# Side-chain requirements of a minibinder against an E2 ubiquitin-conjugating enzyme

The site on this E2 ubiquitin-conjugating enzyme posed a mixed chemical problem. Its strands presented hydrophobic side chains beside small residues and accessible backbone, while the surrounding loops carried prolines and acidic groups. A 64-residue minibinder had to accommodate both surfaces. All structures and outcomes described here were computed rather than measured, and real binding may differ.

Target sequence: HSVPALRAAPRHGQLQEDPPAGVSGAPSENNIMVWNAVIFGPEGTPFEDGTFKLTVEFTEEYPNKPPTVRFVSKMFHPNVYADGSICLDILQNRWSPTYDVSSILTSIQSLLDEPNPNSPANSQAAQLYQENKREYEKRVSTIVEQSWRDS

Starting binder sequence: MRLSRLERARRALEWLFRSQFGDDDDPDVIRGLHIYYDGDNLYLRLYYYDYRDDDYYYLVFRVQ

Co-folded model of the target and the binder:
Amino acid sequence: HSVPALRAAPRHGQLQEDPPAGVSGAPSENNIMVWNAVIFGPEGTPFEDGTFKLTVEFTEEYPNKPPTVRFVSKMFHPNVYADGSICLDILQNRWSPTYDVSSILTSIQSLLDEPNPNSPANSQAAQLYQENKREYEKRVSTIVEQSWRDS
Amino acid sequence: MRLSRLERARRALEWLFRSQFGDDDDPDVIRGLHIYYDGDNLYLRLYYYDYRDDDYYYLVFRVQ
């Protein structure tokens, strides 16, 4: 019969009917409250064509509380912690119950292009972004290439 | 060697499909891949149909 957690699970429909460019996601086989997701790095950015995998973990309090989103792919970005967690206001104090998985994923995709200097999660990436763009982009190109080799 | 954007999109969808449904060796499930272009946007659609339950799912990726 139906699983009780289905009532808390987000609807897949936006990603199926009107997908934004370069993002997708689906519930995991073992737990519909944990989704796997993918984001392509935006065209025209250092992240271009990177294929970044993420997890999105919902709780019974969703949509009243945000899900937990983490990069699984190795990442080098001012607002992404070493463990893959993301410093982004809509996932924290600016959360709204009206945000869906599509808007969450596109917001993270946009964050790749527009780092927030006021929320540094990776001090080395933040410093390079501000002071040495050539080296920043070199470090980003490394993780983009690593994303293509994801087994 | 760098794969095309379409090939990376296909691999991403297949990864999501396996993550959602497991290995795809079930003989009672029909699977397919559809490429759709609407004049501006290129879409890749991976679907399956389980005729035992009349159960239809699909995953979509807009390649750009």

In the starting model, the binder's first helix lay across target N36, V38 and F40, and its third strand ran alongside target G22 to A26. Each mutant was compared with the baseline, the best design at that point, and its mutations were carried forward only if it improved on that design. Residues belong to the binder unless assigned to the target.

## Y58->N + L59->Y

When Y58->N + L59->Y was introduced, predicted affinity fell. In the third strand, Y58 had rested against target Q16 and formed a backbone hydrogen bond with it, whereas asparagine scarcely reached it. Tyrosine at 59 preserved leucine's contact with target A26. Either mutation could have caused the decline.

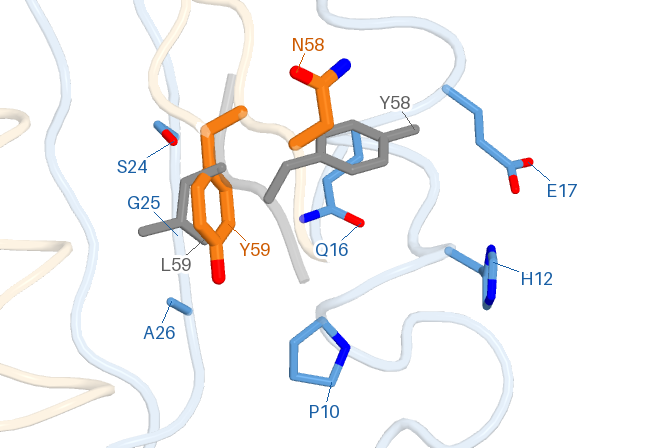
Y58->N + L59->Y near target Q16 and A26, with old side chains in gray, new ones in orange and target residues in blue. Dashes in these pictures mark polar contacts in a single prediction; the discussion ignores those that don't recur across predictions.

## R2->E + Y58->N

Judged against the baseline, the modelled hold of R2->E + Y58->N was neither firmer nor looser. Loop residue 2 lost its salt bridge to target D49 and its contact with target W148. N58 bonded to the backbone of target A8 in place of target Q16, and Q20 and Y48 gained hydrogen bonds to target R7, perhaps offsetting the losses.

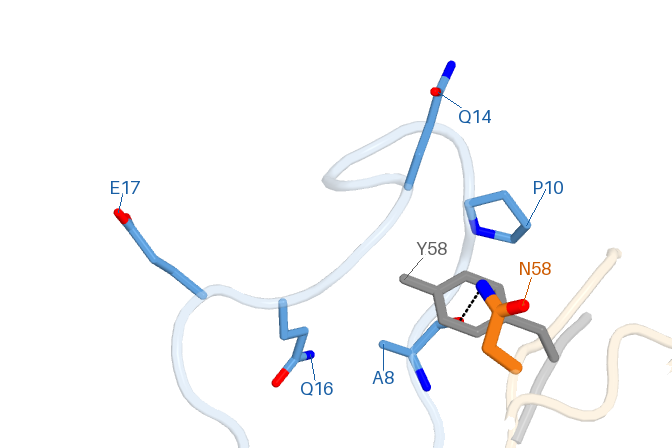
Y58->N with target A8, Q16 and E17.

## A12->N + F61->G

The computed affinity of A12->N + F61->G appeared far lower than the baseline's. Helical A12 had sat against target V38, and third-strand F61 had covered target G22, V23, S24, V38 and F40. The mutant could not be placed reliably, so damage to this hydrophobic patch was only an inference.

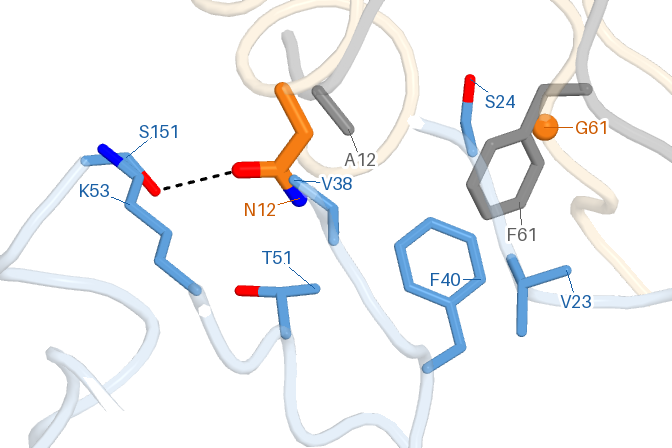
A12->N + F61->G with target V23, V38 and F40.

## S19->M + N41->R

For S19->M + N41->R, the prediction registered a rise in affinity. Helical M19 kept serine's backbone hydrogen bond to target E29 and its contact with target N36. In the second strand, where N41 had lacked a stable partner, arginine formed a salt bridge with target D18. R5 also gained contact with target E43, and L59 with target H12. Charge pairing with the acidic loop plausibly helped, although methionine may have contributed. This mutant became the baseline.

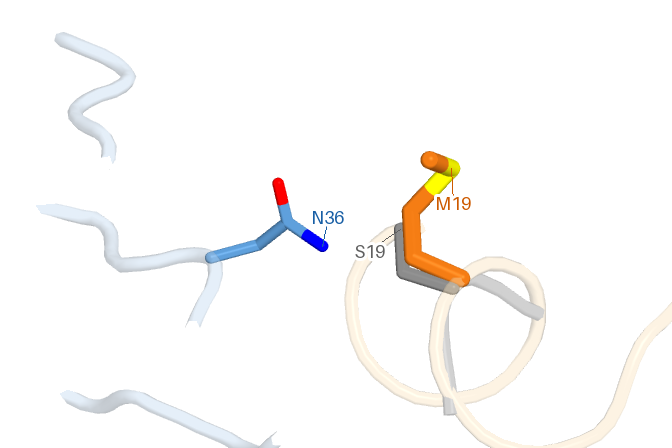
S19->M beside target N36.

## M1->E + L59->F

For M1->E + L59->F, binding was expected to deteriorate sharply. The terminal methionine had only grazed target W148, and glutamate found no lasting partner. Phenylalanine at 59 retained target A26 but lost target H12. These modest changes did not explain so large a decline.

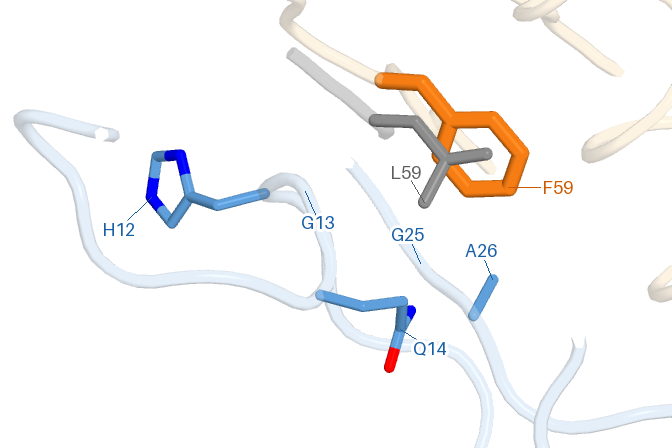
L59->F with target H12, G25 and A26.

## W15->Y + M19->Y

Placing W15->Y + M19->Y in the first helix greatly reduced predicted affinity. Y15 kept tryptophan's contacts with target V38 and K53 but not target N36, while Y19 preserved those of methionine. Elsewhere, Q20 left target P27 and L59 left target A26, suggesting that the pair disturbed neighbouring packing.

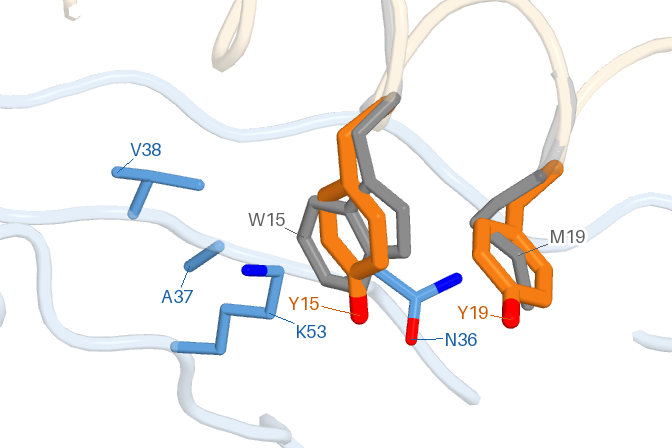
W15->Y + M19->Y with target N36, V38 and K53.

## Y43->K + Y58->R

Relative to the baseline, Y43->K + Y58->R had a looser modelled hold. Second-strand K43 formed a salt bridge with target D18, and R58 formed one with target E17. However, the tyrosines' packing against target P19 and Q16 disappeared, as did the contacts of L59. The added charge pairs apparently could not replace the lost packing.

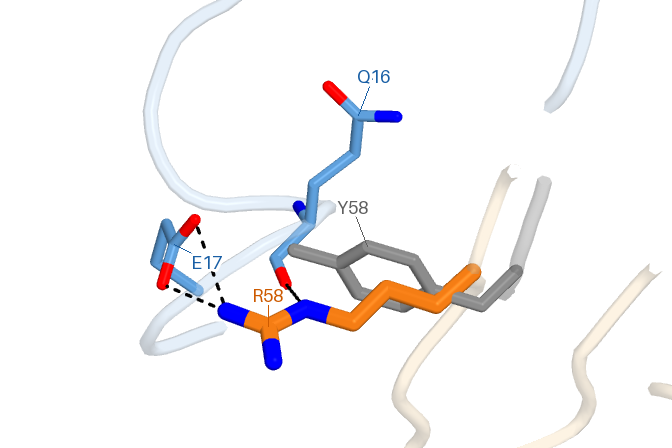
Y58->R with target Q16 and E17.

## G22->K + L59->T

The predicted affinity of G22->K + L59->T was much lower than the baseline's. Loop residue K22 gained packing and a backbone hydrogen bond with target E29, which glycine had only brushed. The smaller, more polar T59 lost target H12 and A26. The binder also shifted, separating Y58 from target Q16 and V60 from target P19, consistent with a loosened third strand.

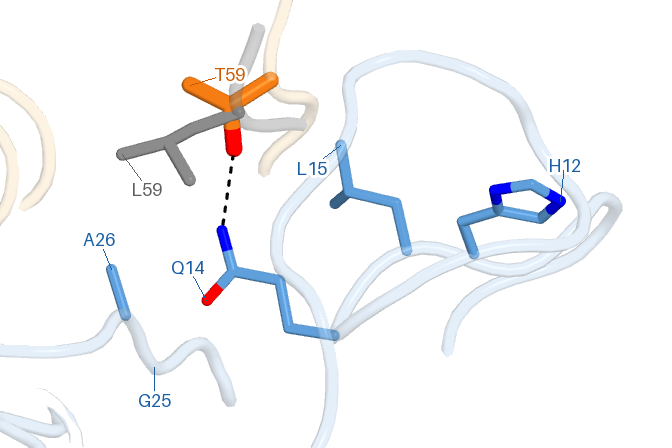
L59->T with target H12, G25 and A26.

## L16->V + L59->A

L16->V + L59->A registered a steep drop in computed affinity. Helical L16 had spanned target S24, G25, N36, A37 and V38. The shorter valine lost target S24 and N36 while gaining target A26, and A59 made only glancing contacts. The binder moved and M19 lost its backbone bond to target E29, possibly because the smaller side chains no longer supported the original fit.

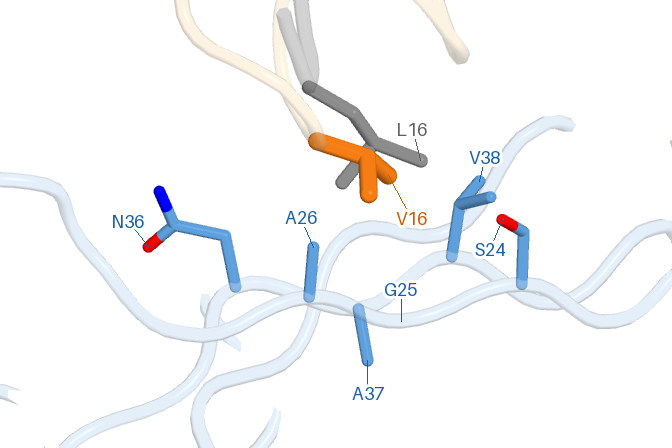
L16->V with target S24, A26, N36 and V38.

## L16->N + Q20->V

With L16->N + Q20->V, binding was predicted to worsen greatly. N16 exchanged leucine's broad packing for a hydrogen bond to target S24. Further along the helix, V20 kept target A26, lost target P27 and bonded to the backbone of target E29. A polar amide was probably a poor substitute for leucine's nonpolar surface, although its effect was not isolated.

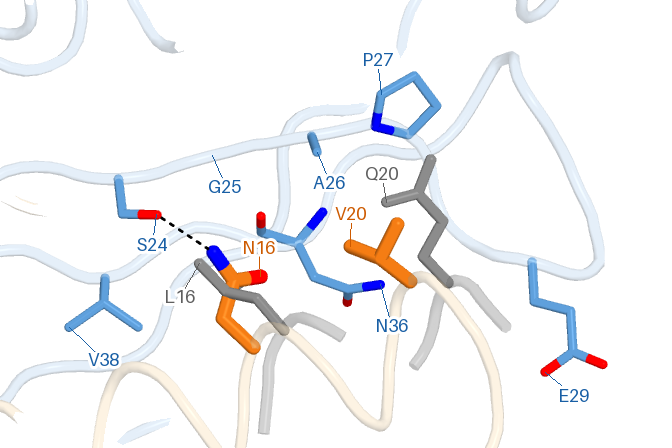
L16->N + Q20->V with target S24, A26, P27 and E29.

## R8->M + L13->Q

When the first helix received R8->M + L13->Q, predicted affinity fell steeply. M8 still lay against target F40 and D49 and reached target W148, but lacked arginine's salt bridge to target D49. Q13 hydrogen-bonded to target S24, which leucine had hardly touched, and L59 lost its contacts. Removing the charge or partly burying an amide may have been costly.

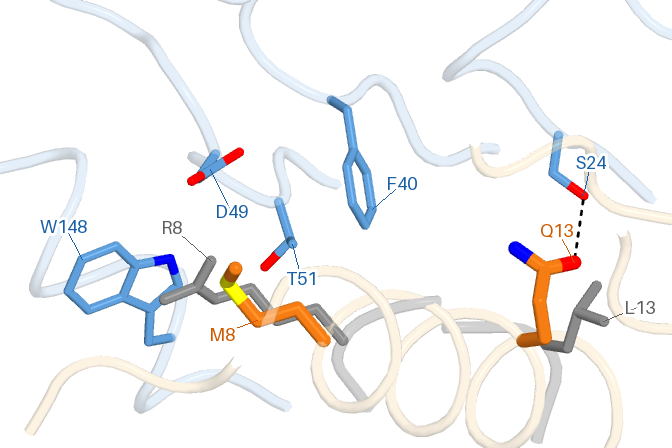
R8->M + L13->Q with target S24, F40, D49 and W148.

## A9->I + L59->W

Against the baseline, the modelled hold of A9->I + L59->W was looser. Helical I9 met target F40 as alanine had, but W59 lost target H12 and only skimmed target A26. The binder shifted and Y58 lost its backbone bond to target Q16, suggesting that the added bulk fitted poorly.

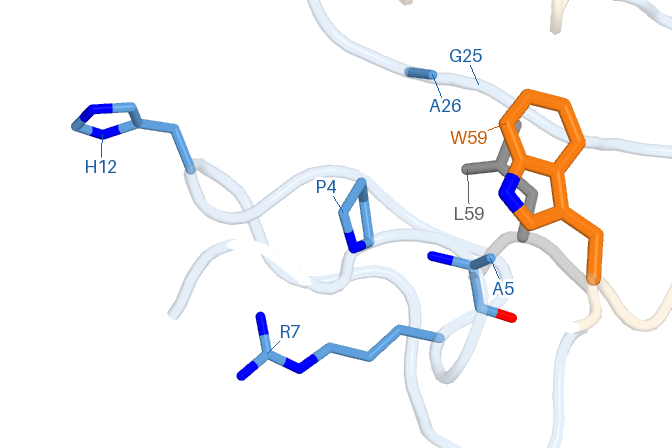
L59->W with target H12, G25 and A26.

## L16->N + M19->F

The computed affinity of L16->N + M19->F appeared far below the baseline's. No reliable bound arrangement emerged, so new contacts could not be assigned. The result was consistent with a need for leucine's packing around target G25 and V38, but an aromatic ring at 19 may also have interfered.

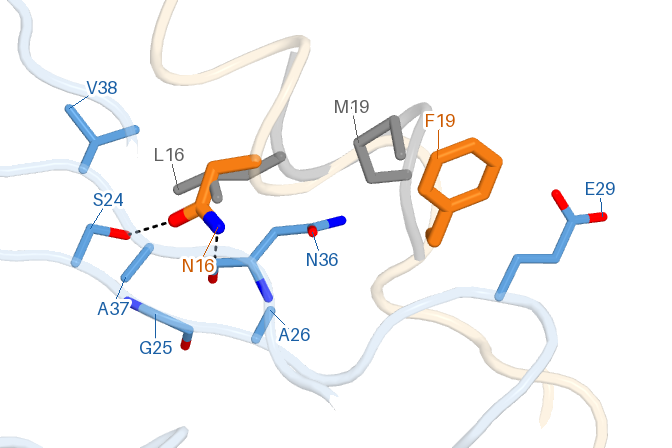
L16->N + M19->F with target G25, E29, N36 and V38.

## W15->Y + I35->R

W15->Y + I35->R registered an increase in predicted affinity. Y15 again retained target V38 and K53 while losing target N36, and first-strand residue 35 had no stable target contact before or after. R8 traded its salt bridge for hydrogen bonds to target T51 and the backbone of target E48 and G50. The contacts did not reveal which mutation was responsible, but the result suggested that the earlier decline with W15->Y had depended on M19->Y. Both new mutations joined the baseline.

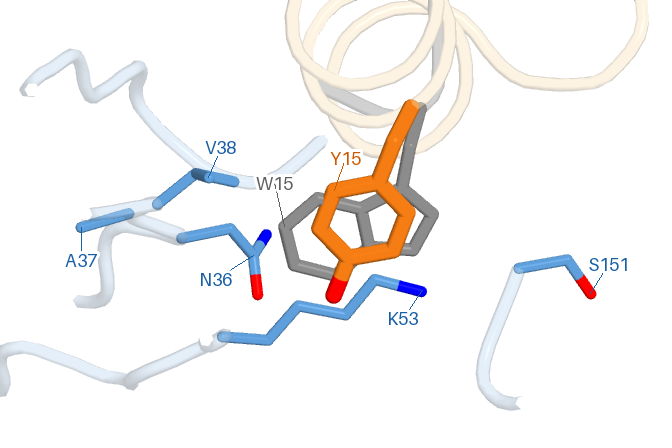
W15->Y with target N36, V38 and K53.

## M19->N + F61->L

For M19->N + F61->L, binding was expected to weaken severely. N19 kept methionine's contacts, whereas L61 retained target S24 and F40 but lost target G22 and V23. R8 reverted from its new backbone bonds to the salt bridge with target D49. Leucine may have covered the target strand less effectively than a flat ring.

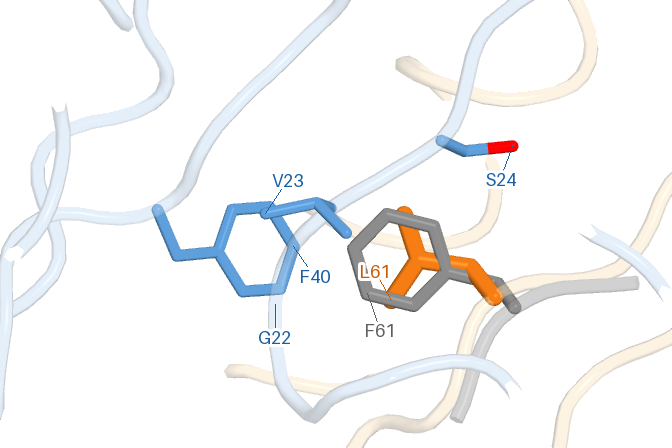
F61->L with target G22, V23, S24 and F40.

## D23->R + F61->I

Introducing D23->R + F61->I lowered predicted affinity. Loop residue 23 had no persistent target contact in either form, and I61 touched the same residues as phenylalanine, so local contacts did not explain the result. Q20 lost target P27 and L59 lost target A26, perhaps reflecting an altered fit.

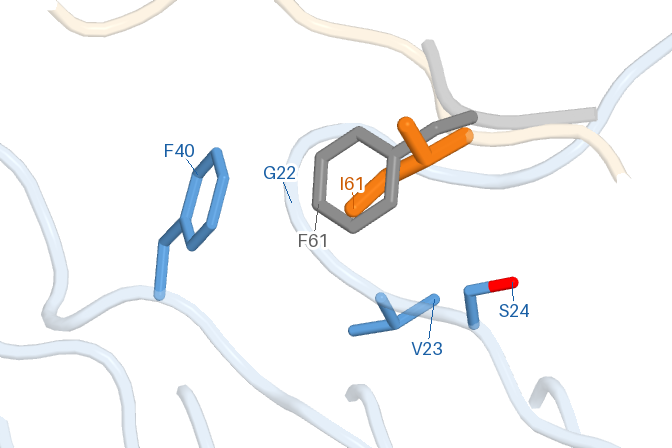
F61->I with target G22, V23, S24 and F40.

## R41->K + Y43->F

Compared with the baseline, R41->K + Y43->F had about the same modelled hold. K41 preserved the salt bridge to target D18, and F43 stayed against target P19 while giving up tyrosine's hydrogen bond to target D18. A positive charge and an aromatic ring therefore seemed sufficient here. The baseline was retained.

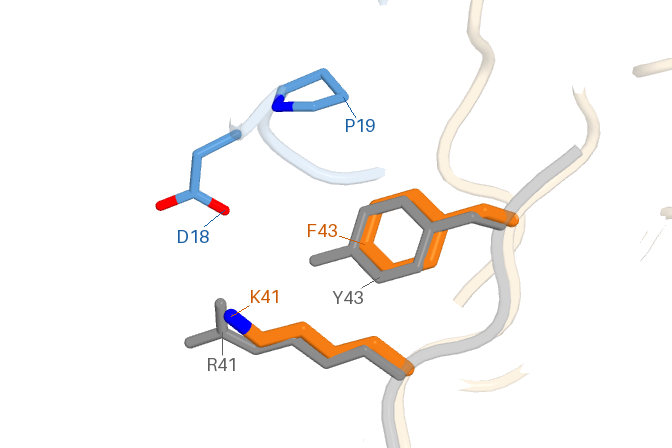
R41->K + Y43->F with target D18 and P19.

## R5->P + R62->V

With R5->P + R62->V, binding was predicted to deteriorate. Helical R5 had lain against target F40 and paired with target E43, whereas proline only grazed target F40. Third-strand V62 kept the backbone bond to target G22 but lost target P20, and R8 lost its hydrogen bonds to target E48, G50 and T51. The reach of either replaced arginine may have mattered.

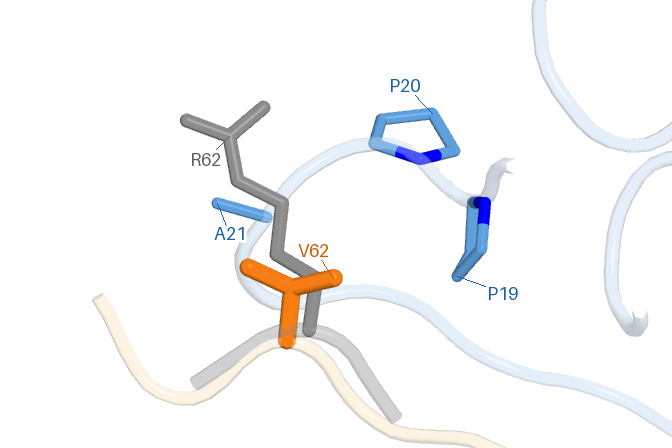
R62->V with target P19, P20 and A21.

## The resulting design and the target's preferences

The best design carried S19->M + N41->R and W15->Y + I35->R. Its interface was modelled with confidence, and its predicted binding was far better than that of the starting design.

Final binder sequence: MRLSRLERARRALEYLFRMQFGDDDDPDVIRGLHRYYDGDRLYLRLYYYDYRDDDYYYLVFRVQ

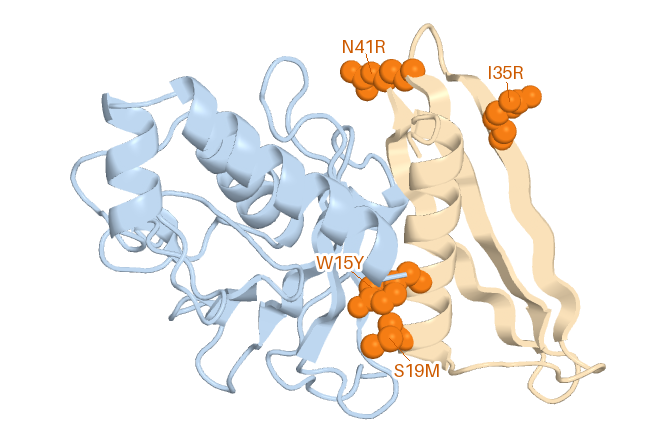
The whole final complex, with the target in pale blue, the binder in pale orange and side chains that differ from the start as orange spheres.

Because mutations came in pairs, preferences at single positions remained inferences. The predictions favored a closely fitted hydrophobic centre on the first helix and third strand: small A12 against target V38, leucine at 16 across target S24, G25 and N36 to V38, leucine at 59 against target A26, and phenylalanine at 61 over target G22 to S24 and F40. Aromatic rings suited position 15, beside target V38 and K53, and position 43, against target P19, while methionine suited position 19.

Around this centre, the predictions favored arginine or lysine at 41 for target D18, arginines at 5 and 8 for the acidic target loop from E43 to G50, and intact backbone hydrogen bonds from positions 19, 60 and 62. They disfavored mutants with smaller or polar residues at 16, smaller or aromatic residues at 59, aromatic residues at 19, or no ring at 61, as well as those that gained a salt bridge or hydrogen bond at the expense of central packing.